# Shaping a nanobody against a PemK/MazF toxin

The target was a bacterial toxin of the PemK/MazF family, part of a type II toxin-antitoxin system. The nanobody's site on it combined a stretch of loop and helix with neighbouring strands, mixing charged side chains with leucines.

Target sequence: MTNFNFGDVVLLPFPFTNQTNTKQRPAVIISSQIYNITRPDVVVMAITSKQKQDADPLTLKLKNWEIAGLLKQSCIKPVMATIEKNIIVKKLGHLPPEDLQPLEHLIQKVLGNAN

Starting nanobody: EVQLVESGGGLVQAGESLRLSCAASGSISSFEVVGWYRQPPGKQREGVAAISSKGRISYAESVKGRFAISKANAKNTVYLQMNSLRPEDTAVYYCKVSRNYDFYWGQGTQVTVSS

Here is the predicted structure of the unmutated complex.
Amino acid sequence: MTNFNFGDVVLLPFPFTNQTNTKQRPAVIISSQIYNITRPDVVVMAITSKQKQDADPLTLKLKNWEIAGLLKQSCIKPVMATIEKNIIVKKLGHLPPEDLQPLEHLIQKVLGNAN
Amino acid sequence: EVQLVESGGGLVQAGESLRLSCAASGSISSFEVVGWYRQPPGKQREGVAAISSKGRISYAESVKGRFAISKANAKNTVYLQMNSLRPEDTAVYYCKVSRNYDFYWGQGTQVTVSS
């Protein structure tokens, strides 16, 4: 129950800090297994229910948000953060494969490579 | 607080059908998402099917066309019709309901599909 995996959907305080009385927002874990096992933190991408991001090529509309543990139609935004595991409020679910593959592509679009 | 009890699991041969039921101790119409999850042997729990409060139905790709989720609000019951069962559908099946990121799980019912 304490392990986090790539594609896990988690609930976090917003902004991504451990300040009290903050609003809670979902995010998806994008850090690798070795990162998640060996470090006190994880890397996440923000999730939003706002619909104005339709034209943004760096957002991903989730196909199966219901079974991933989300409550509304949602998108993954190109907003990445490193957060301490101890501020994660709870694990909401996990992205199904139909959303994981596009997420992997989104990460490649946001991050550069040597080529 | 709500309690969920799954039933209808069992041992079947490939190609056969099963119908799972999930009886809730309280009103299921108050939940934003109701659904079914499964945990195959040695694997993480994964989403199978869900219904949102607005009536949108979502299926994992692996079960699309074979499984059908439904609910009867008057009976506080969620159903999963599983047709054309395959050995890879073998898992413990769990009912889940969600409200405001509060999740309620059943105890699970075993489905075993022999070849």

The structures and effects on binding described here are a prediction model's presumably sensible estimates, and none was measured. Numbering runs sequentially along each chain, without an antibody scheme. Each round mutated the parent sequence, meaning the best nanobody so far.

## The CDR2 and CDR3 contacts

Round 1 combined Ser58His with Phe103Ser and ranked far worse than the parent sequence. In CDR2, Ser58 had hydrogen-bonded to target Asn64 and rested against Glu66, while Phe103 in CDR3 had leaned on target Leu92. The mutant could not be placed reliably, leaving its contacts unknown.

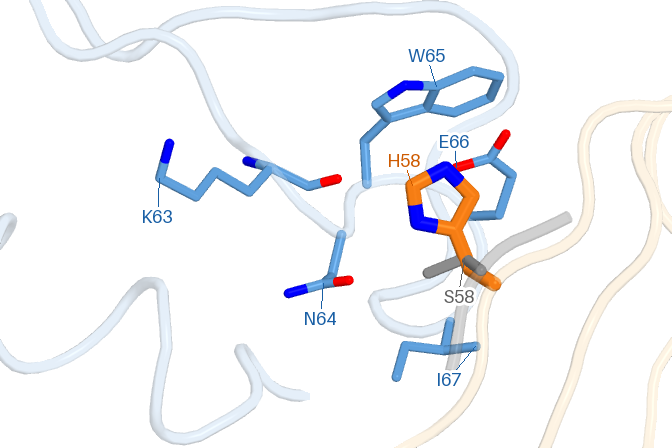
Ser58His near target Asn64 and Glu66, with the old side chain gray, the new one orange and target residues blue. Only one of the repeated predictions is pictured each time, with dashes for its possible hydrogen bonds; the text goes by what most predictions agree on, which may be fewer bonds.

In round 2, Ser58Leu and Tyr101Gly sent predicted affinity down sharply. Tyr101 had nestled against target Leu11, Leu71 and Leu92, with a backbone hydrogen bond to Lys90. No dependable complex emerged. Glycine would leave those leucines uncovered, though the larger residue at 58 may also have mattered.

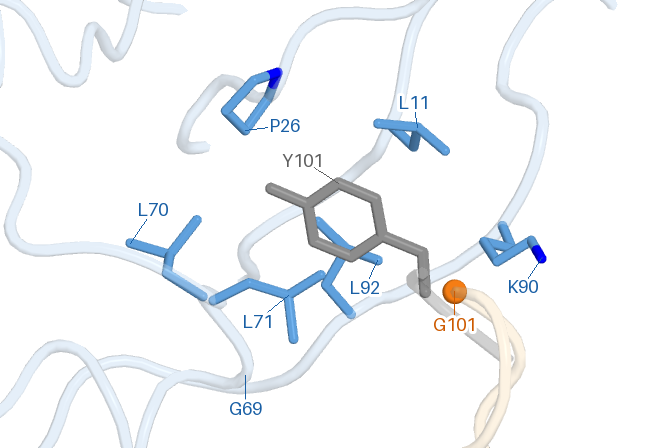
Tyr101Gly beside target Leu11, Leu71 and Leu92.

Round 3, Arg56Lys with Phe103Ile, left predicted affinity about the same. Lysine kept the arginine's salt bridge to target Glu66 and hydrogen bond to the Lys63 backbone, but lost its contact with Trp65. Ile103 still met target Leu92. Preserving charge and hydrophobicity apparently sufficed here, and the parent sequence stayed.

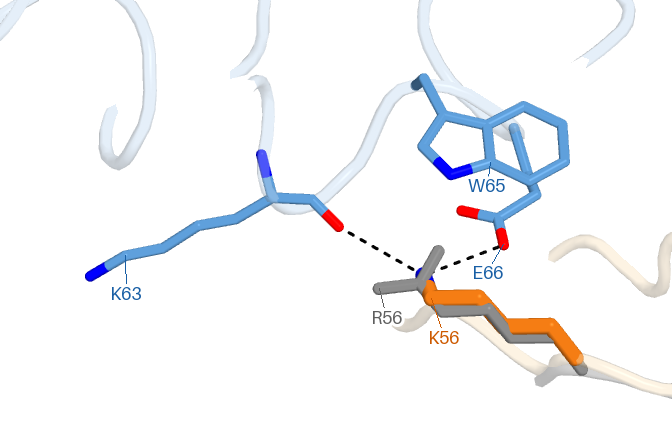
Arg56Lys with target Lys63, Trp65 and Glu66.

With Tyr101Asn and Phe103Tyr, round 4 was predicted to bind far worse. Both original rings had touched target leucines, and the mutant had no trustworthy placement. More polar side chains plausibly suited that greasy surface poorly.

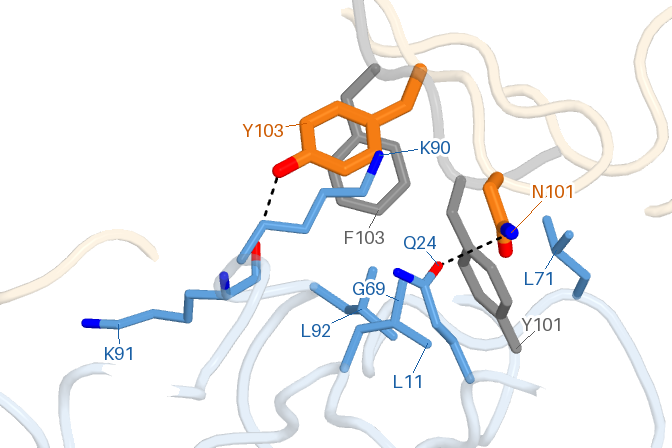
Tyr101Asn and Phe103Tyr near target Leu11, Leu71 and Leu92.

## Around target Asn64 and Leu71

Round 5 introduced Glu32Asp and Tyr59Thr, and predicted affinity rose. In CDR1, the shorter Asp32 kept the contact with target Leu71. Tyr59 had only grazed target Asn64, Ile67 and Glu98, whereas Thr59 made a backbone hydrogen bond to Asn64. That bond may have helped, but neither mutation was tested alone. Both entered the parent sequence.

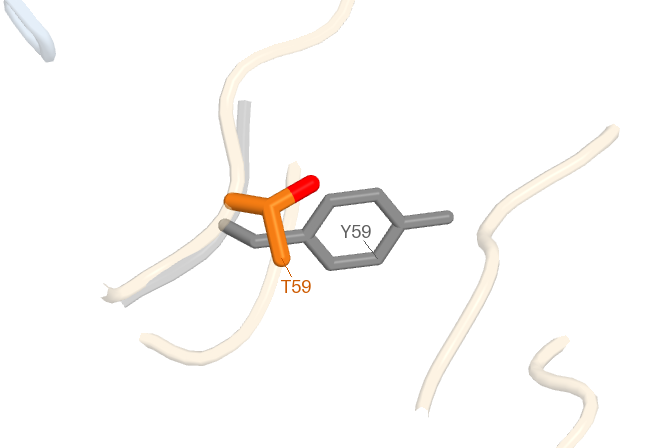
Tyr59Thr, with no target residue close enough to be drawn.

Ser52Asp and Tyr101Phe, in round 6, ranked far worse. Ser52 had rested against target Trp65, and the mutant's position was uncertain. Aspartate might have been repelled by nearby target Glu66, although losing the hydroxyl of Tyr101 could also have contributed.

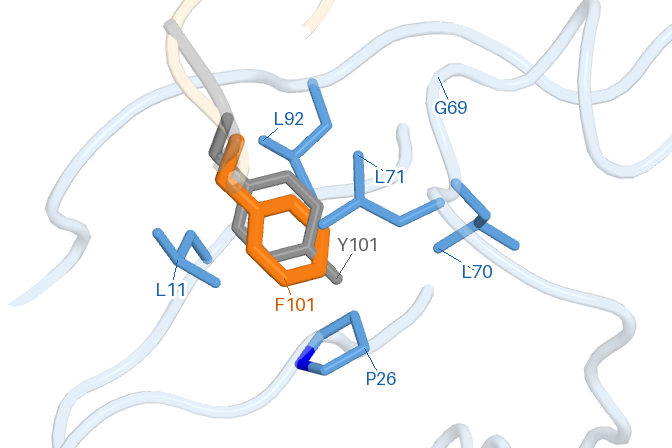
Tyr101Phe among target Leu11, Pro26, Leu71 and Leu92.

Round 7 paired Arg56Asn with Asn100Ile, and predicted affinity fell steeply. No reliable arrangement was found. Asn100 had only brushed target Leu71, so the likelier cause lay at 56, where a short, neutral asparagine could not replace the salt bridge to target Glu66.

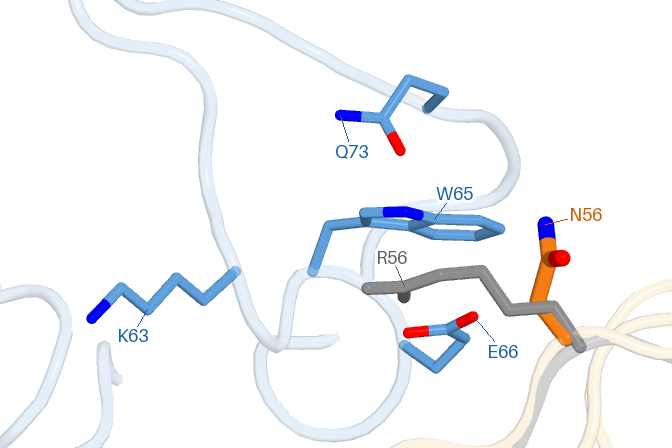
Arg56Asn laid onto the parent's pose, near target Lys63, Trp65 and Glu66.

Ser58Pro with Tyr101Leu made round 8 roughly a tie. Leu101 retained the tyrosine's leucine contacts and backbone bond to target Lys90, suggesting that an aromatic ring was dispensable. Pro58 gave up the serine's hydrogen bonds but fitted against target Asn64, Glu66 and Ile67. Elsewhere, Thr59 lost its backbone bond and the nanobody's Gln44 gained a bond to target Asn5. Neither mutation was kept.

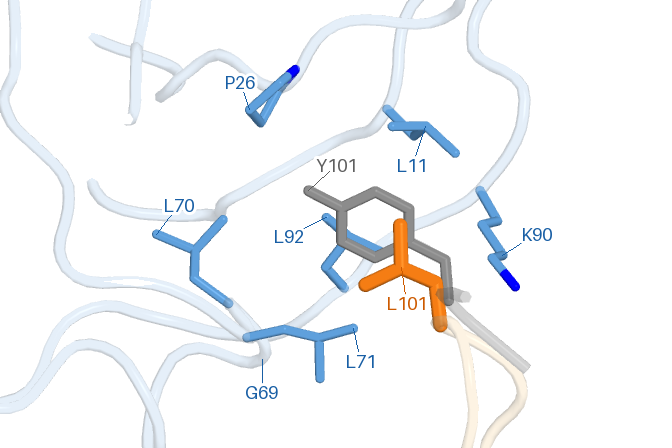
Tyr101Leu with target Leu11, Leu71, Lys90 and Leu92.

## Facing target Glu66 and the leucine patch

Round 9 made Ala50Lys and Ser98Glu in the nanobody, and predicted affinity was much lower. Ala50 had sat against target Glu66, while Ser98 had skimmed target Leu71. The mutant could not be positioned with confidence. Despite its complementary charge, lysine may have been too long for the space.

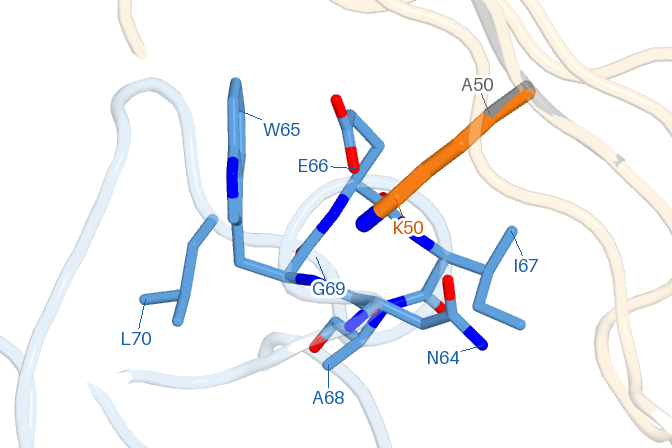
Ala50Lys laid onto the parent's pose, near target Trp65, Glu66 and Ile67.

In round 10, Ser58Lys with Tyr101Phe was predicted to bind far worse. Ser58 had hydrogen-bonded to target Asn64 and Glu66, and no clear binding mode remained. Crowding at 58 was plausible, but phenylalanine at 101 had also appeared in round 6 and could not be cleared.

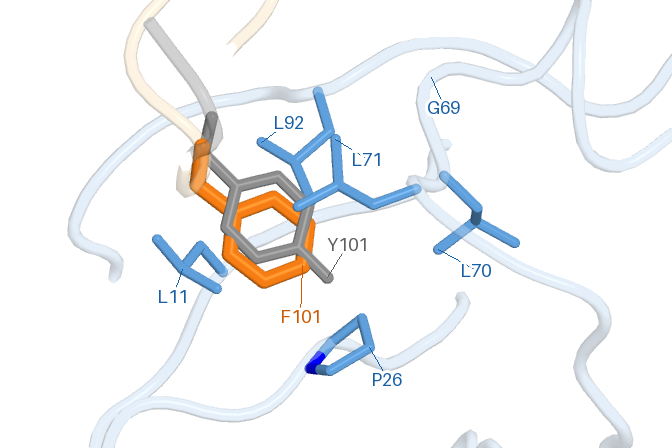
Tyr101Phe beside target Leu11, Leu71 and Leu92.

Arg56Phe and Ser58Asn followed in round 11 and ranked far worse. Both original residues had engaged target Glu66, and phenylalanine could supply neither the charge nor the side-chain hydrogen bonding of arginine. The new complex was too uncertain to interpret.

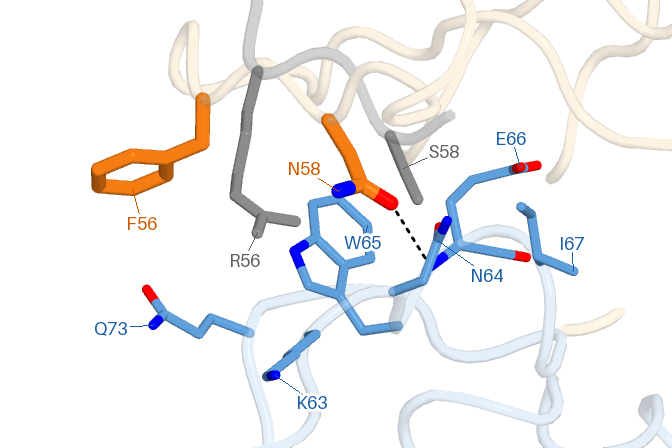
Ser58Asn and Arg56Phe near target Lys63, Asn64, Trp65 and Glu66.

## CDR1 and its neighbouring loops

Round 12 tried Asp32Ile and Asp102Arg, and predicted affinity fell. Ile32 still touched target Leu71, and position 102 only grazed target Lys90 before and after in this comparison. Some contacts were even gained elsewhere, so the contacts did not explain the drop. Repulsion between the new arginine and that lysine was one possibility.

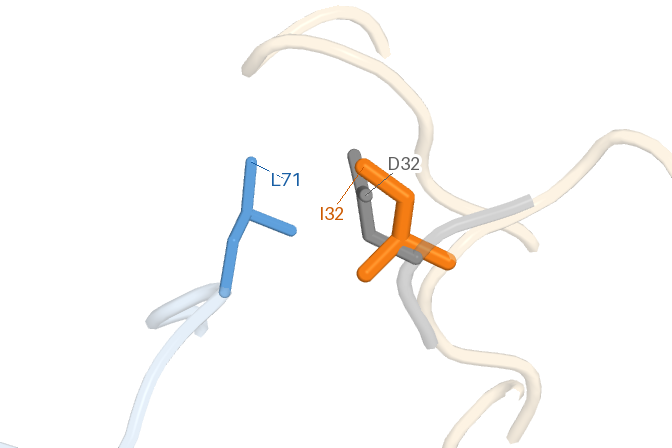
Asp32Ile next to target Leu71.

Val33Ile and Ser52Gly gave round 13 a higher predicted affinity. Val33 had made only glancing contacts in the parent, while the longer isoleucine settled against target Glu66, Gly69 and Leu71. Gly52 surrendered the contact with target Trp65. The nanobody's Ala50 and Ser58 now reached target Ile67 and its Lys96 bonded to the target Leu92 backbone, although Ser58 lost its bond to target Asn64. The pair seemed to allow a snugger fit, and both were carried forward.

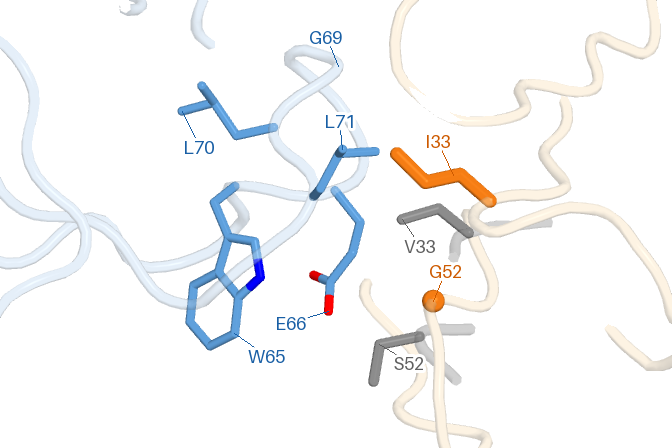
Val33Ile and Ser52Gly with target Trp65, Glu66, Gly69 and Leu71.

In round 14, Arg99Lys and Tyr101Trp ranked about level with the new parent sequence and were not adopted. Position 99 had no consistent target contact either way. Trp101 preserved the tyrosine's contacts and added target Pro26, so the patch appeared to have room for a larger ring.

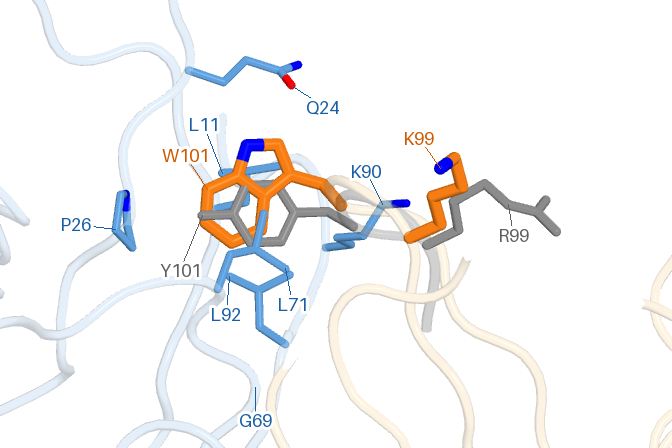
Tyr101Trp and Arg99Lys, shown with target Leu11, Pro26, Leu71 and Leu92.

## CDR2 and the edges of the site

Round 15 brought Gly52Arg and Ser58Ile, with a large fall in predicted affinity. Gly52 had lain lightly against target Glu66, and Ser58 had hydrogen-bonded to it. The mutant had no credible placement, perhaps because the added bulk held CDR2 away from the target.

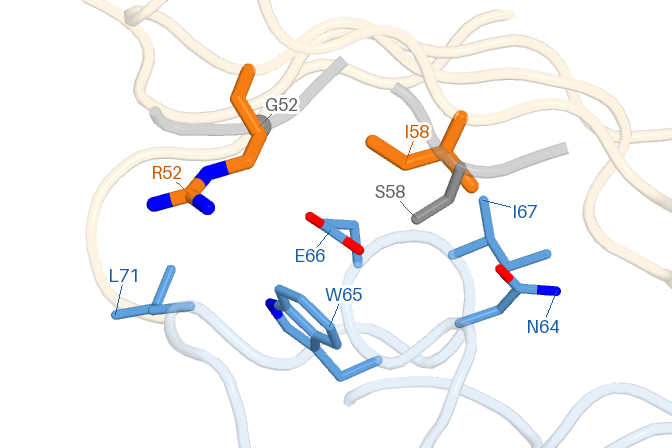
Ser58Ile and Gly52Arg near target Asn64, Trp65, Glu66 and Ile67.

Round 16 joined the reversion Thr59Tyr to Phe103Asp and ranked far worse. Tyr59 kept the backbone bond to target Asn64, which therefore did not require threonine. Position 103 touched the target only lightly before and after. Ser58 lost its packing against target Asn64 and Ile67, and the nanobody's Glu61 came near the like-charged target Glu98. These shifts may have outweighed new hydrogen bonds from the nanobody's Gln44.

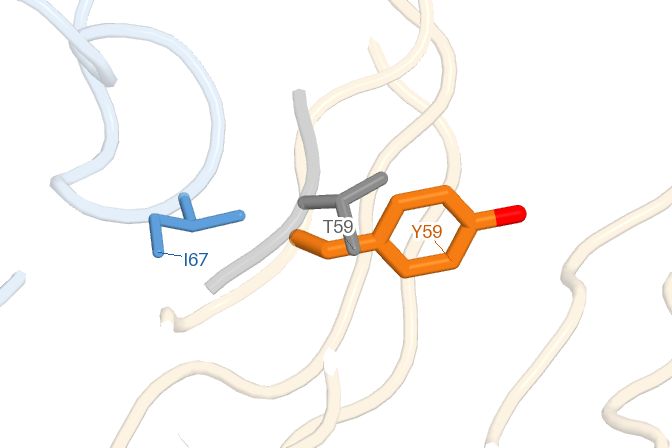
Thr59Tyr beside target Ile67.

Ser53Arg and Asn100Ser left predicted affinity essentially unchanged in round 17 and were not kept. Both positions merely brushed target Leu71 before and after, with Arg53 also skimming target Lys72. Their peripheral location probably explained the tolerance.

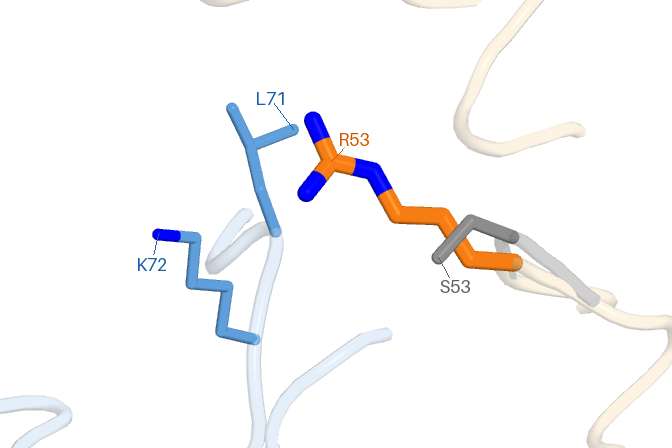
Ser53Arg near target Leu71 and Lys72.

For round 18, Arg56Asn with Ser58Leu, predicted affinity was far lower. The mutations removed the side chains that had offered target Glu66 a salt bridge and a hydrogen bond. That loss may be why the complex could no longer be modelled reliably.

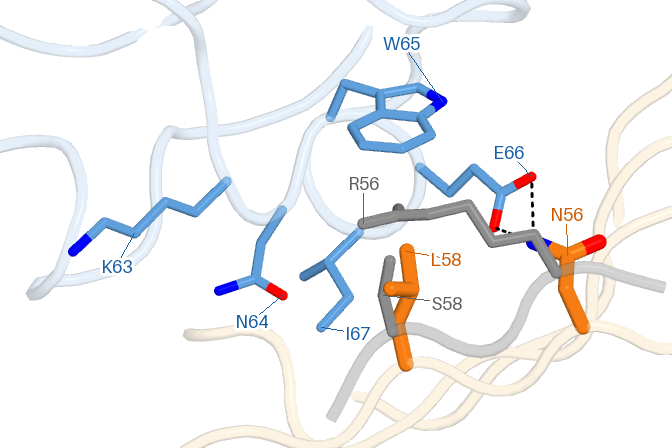
Ser58Leu and Arg56Asn along target Lys63 to Ile67.

Round 19 combined Arg56Lys with Asp102His and was predicted to bind much worse. Lys56 kept the salt bridge to target Glu66 but lost the bond to the Lys63 backbone. His102 replaced a salt bridge to target Lys90 with a hydrogen bond, and Ala50 and Ser58 lost some packing. Since Lys56 had been tolerated in round 3, suspicion fell on position 102, though the parent sequence had changed in between.

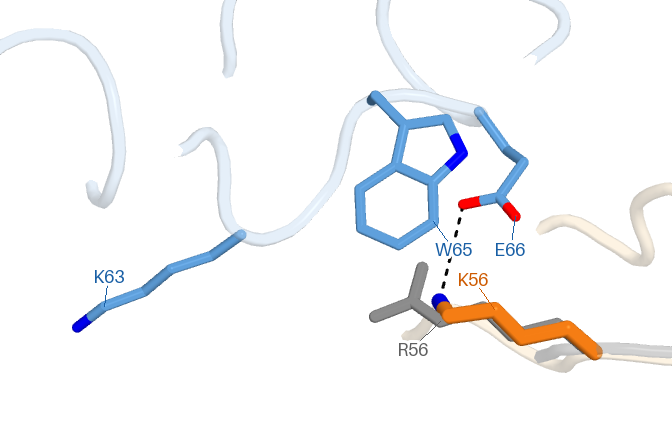
Arg56Lys beside target Lys63, Trp65 and Glu66.

## The whole interface

The best design came from round 13 and carried Glu32Asp, Val33Ile, Ser52Gly and Tyr59Thr. It ranked far better than the start, with a confidently predicted interface.

Final nanobody: EVQLVESGGGLVQAGESLRLSCAASGSISSFDIVGWYRQPPGKQREGVAAIGSKGRISTAESVKGRFAISKANAKNTVYLQMNSLRPEDTAVYYCKVSRNYDFYWGQGTQVTVSS

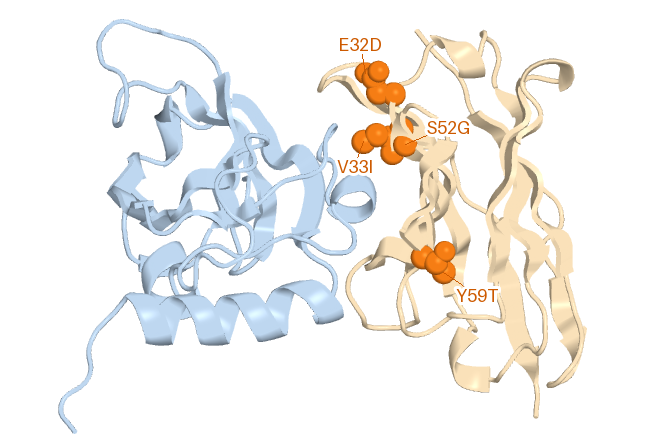
The final complex, with the target pale blue, the nanobody pale orange and side chains that differ from the start as orange spheres.

Around target Glu66, the predictions favored a positive side chain at nanobody position 56, with small residues at 50, 52 and 58. They also favored Ile33 together with Gly52, and Asp32 together with Thr59. The nanobody's Tyr37, Glu61 and Lys96 added hydrogen bonds to target Ile67, Glu98 and Leu92, respectively, but were never varied.

On the target's leucine patch, the predictions favored a large, mostly hydrophobic residue at nanobody position 101. Tyrosine, leucine and tryptophan all served, while phenylalanine appeared only in pairs that ranked far worse. Next to it, they favored Asp102 facing target Lys90 and a nonpolar phenylalanine or isoleucine at 103.

Because mutations always came in pairs, these preferences remain inferences. The changes the predictions most discouraged were adding bulk at 50, 52 or 58, removing the charge at 56 or 102, and putting small or polar residues in place of Tyr101 or Phe103.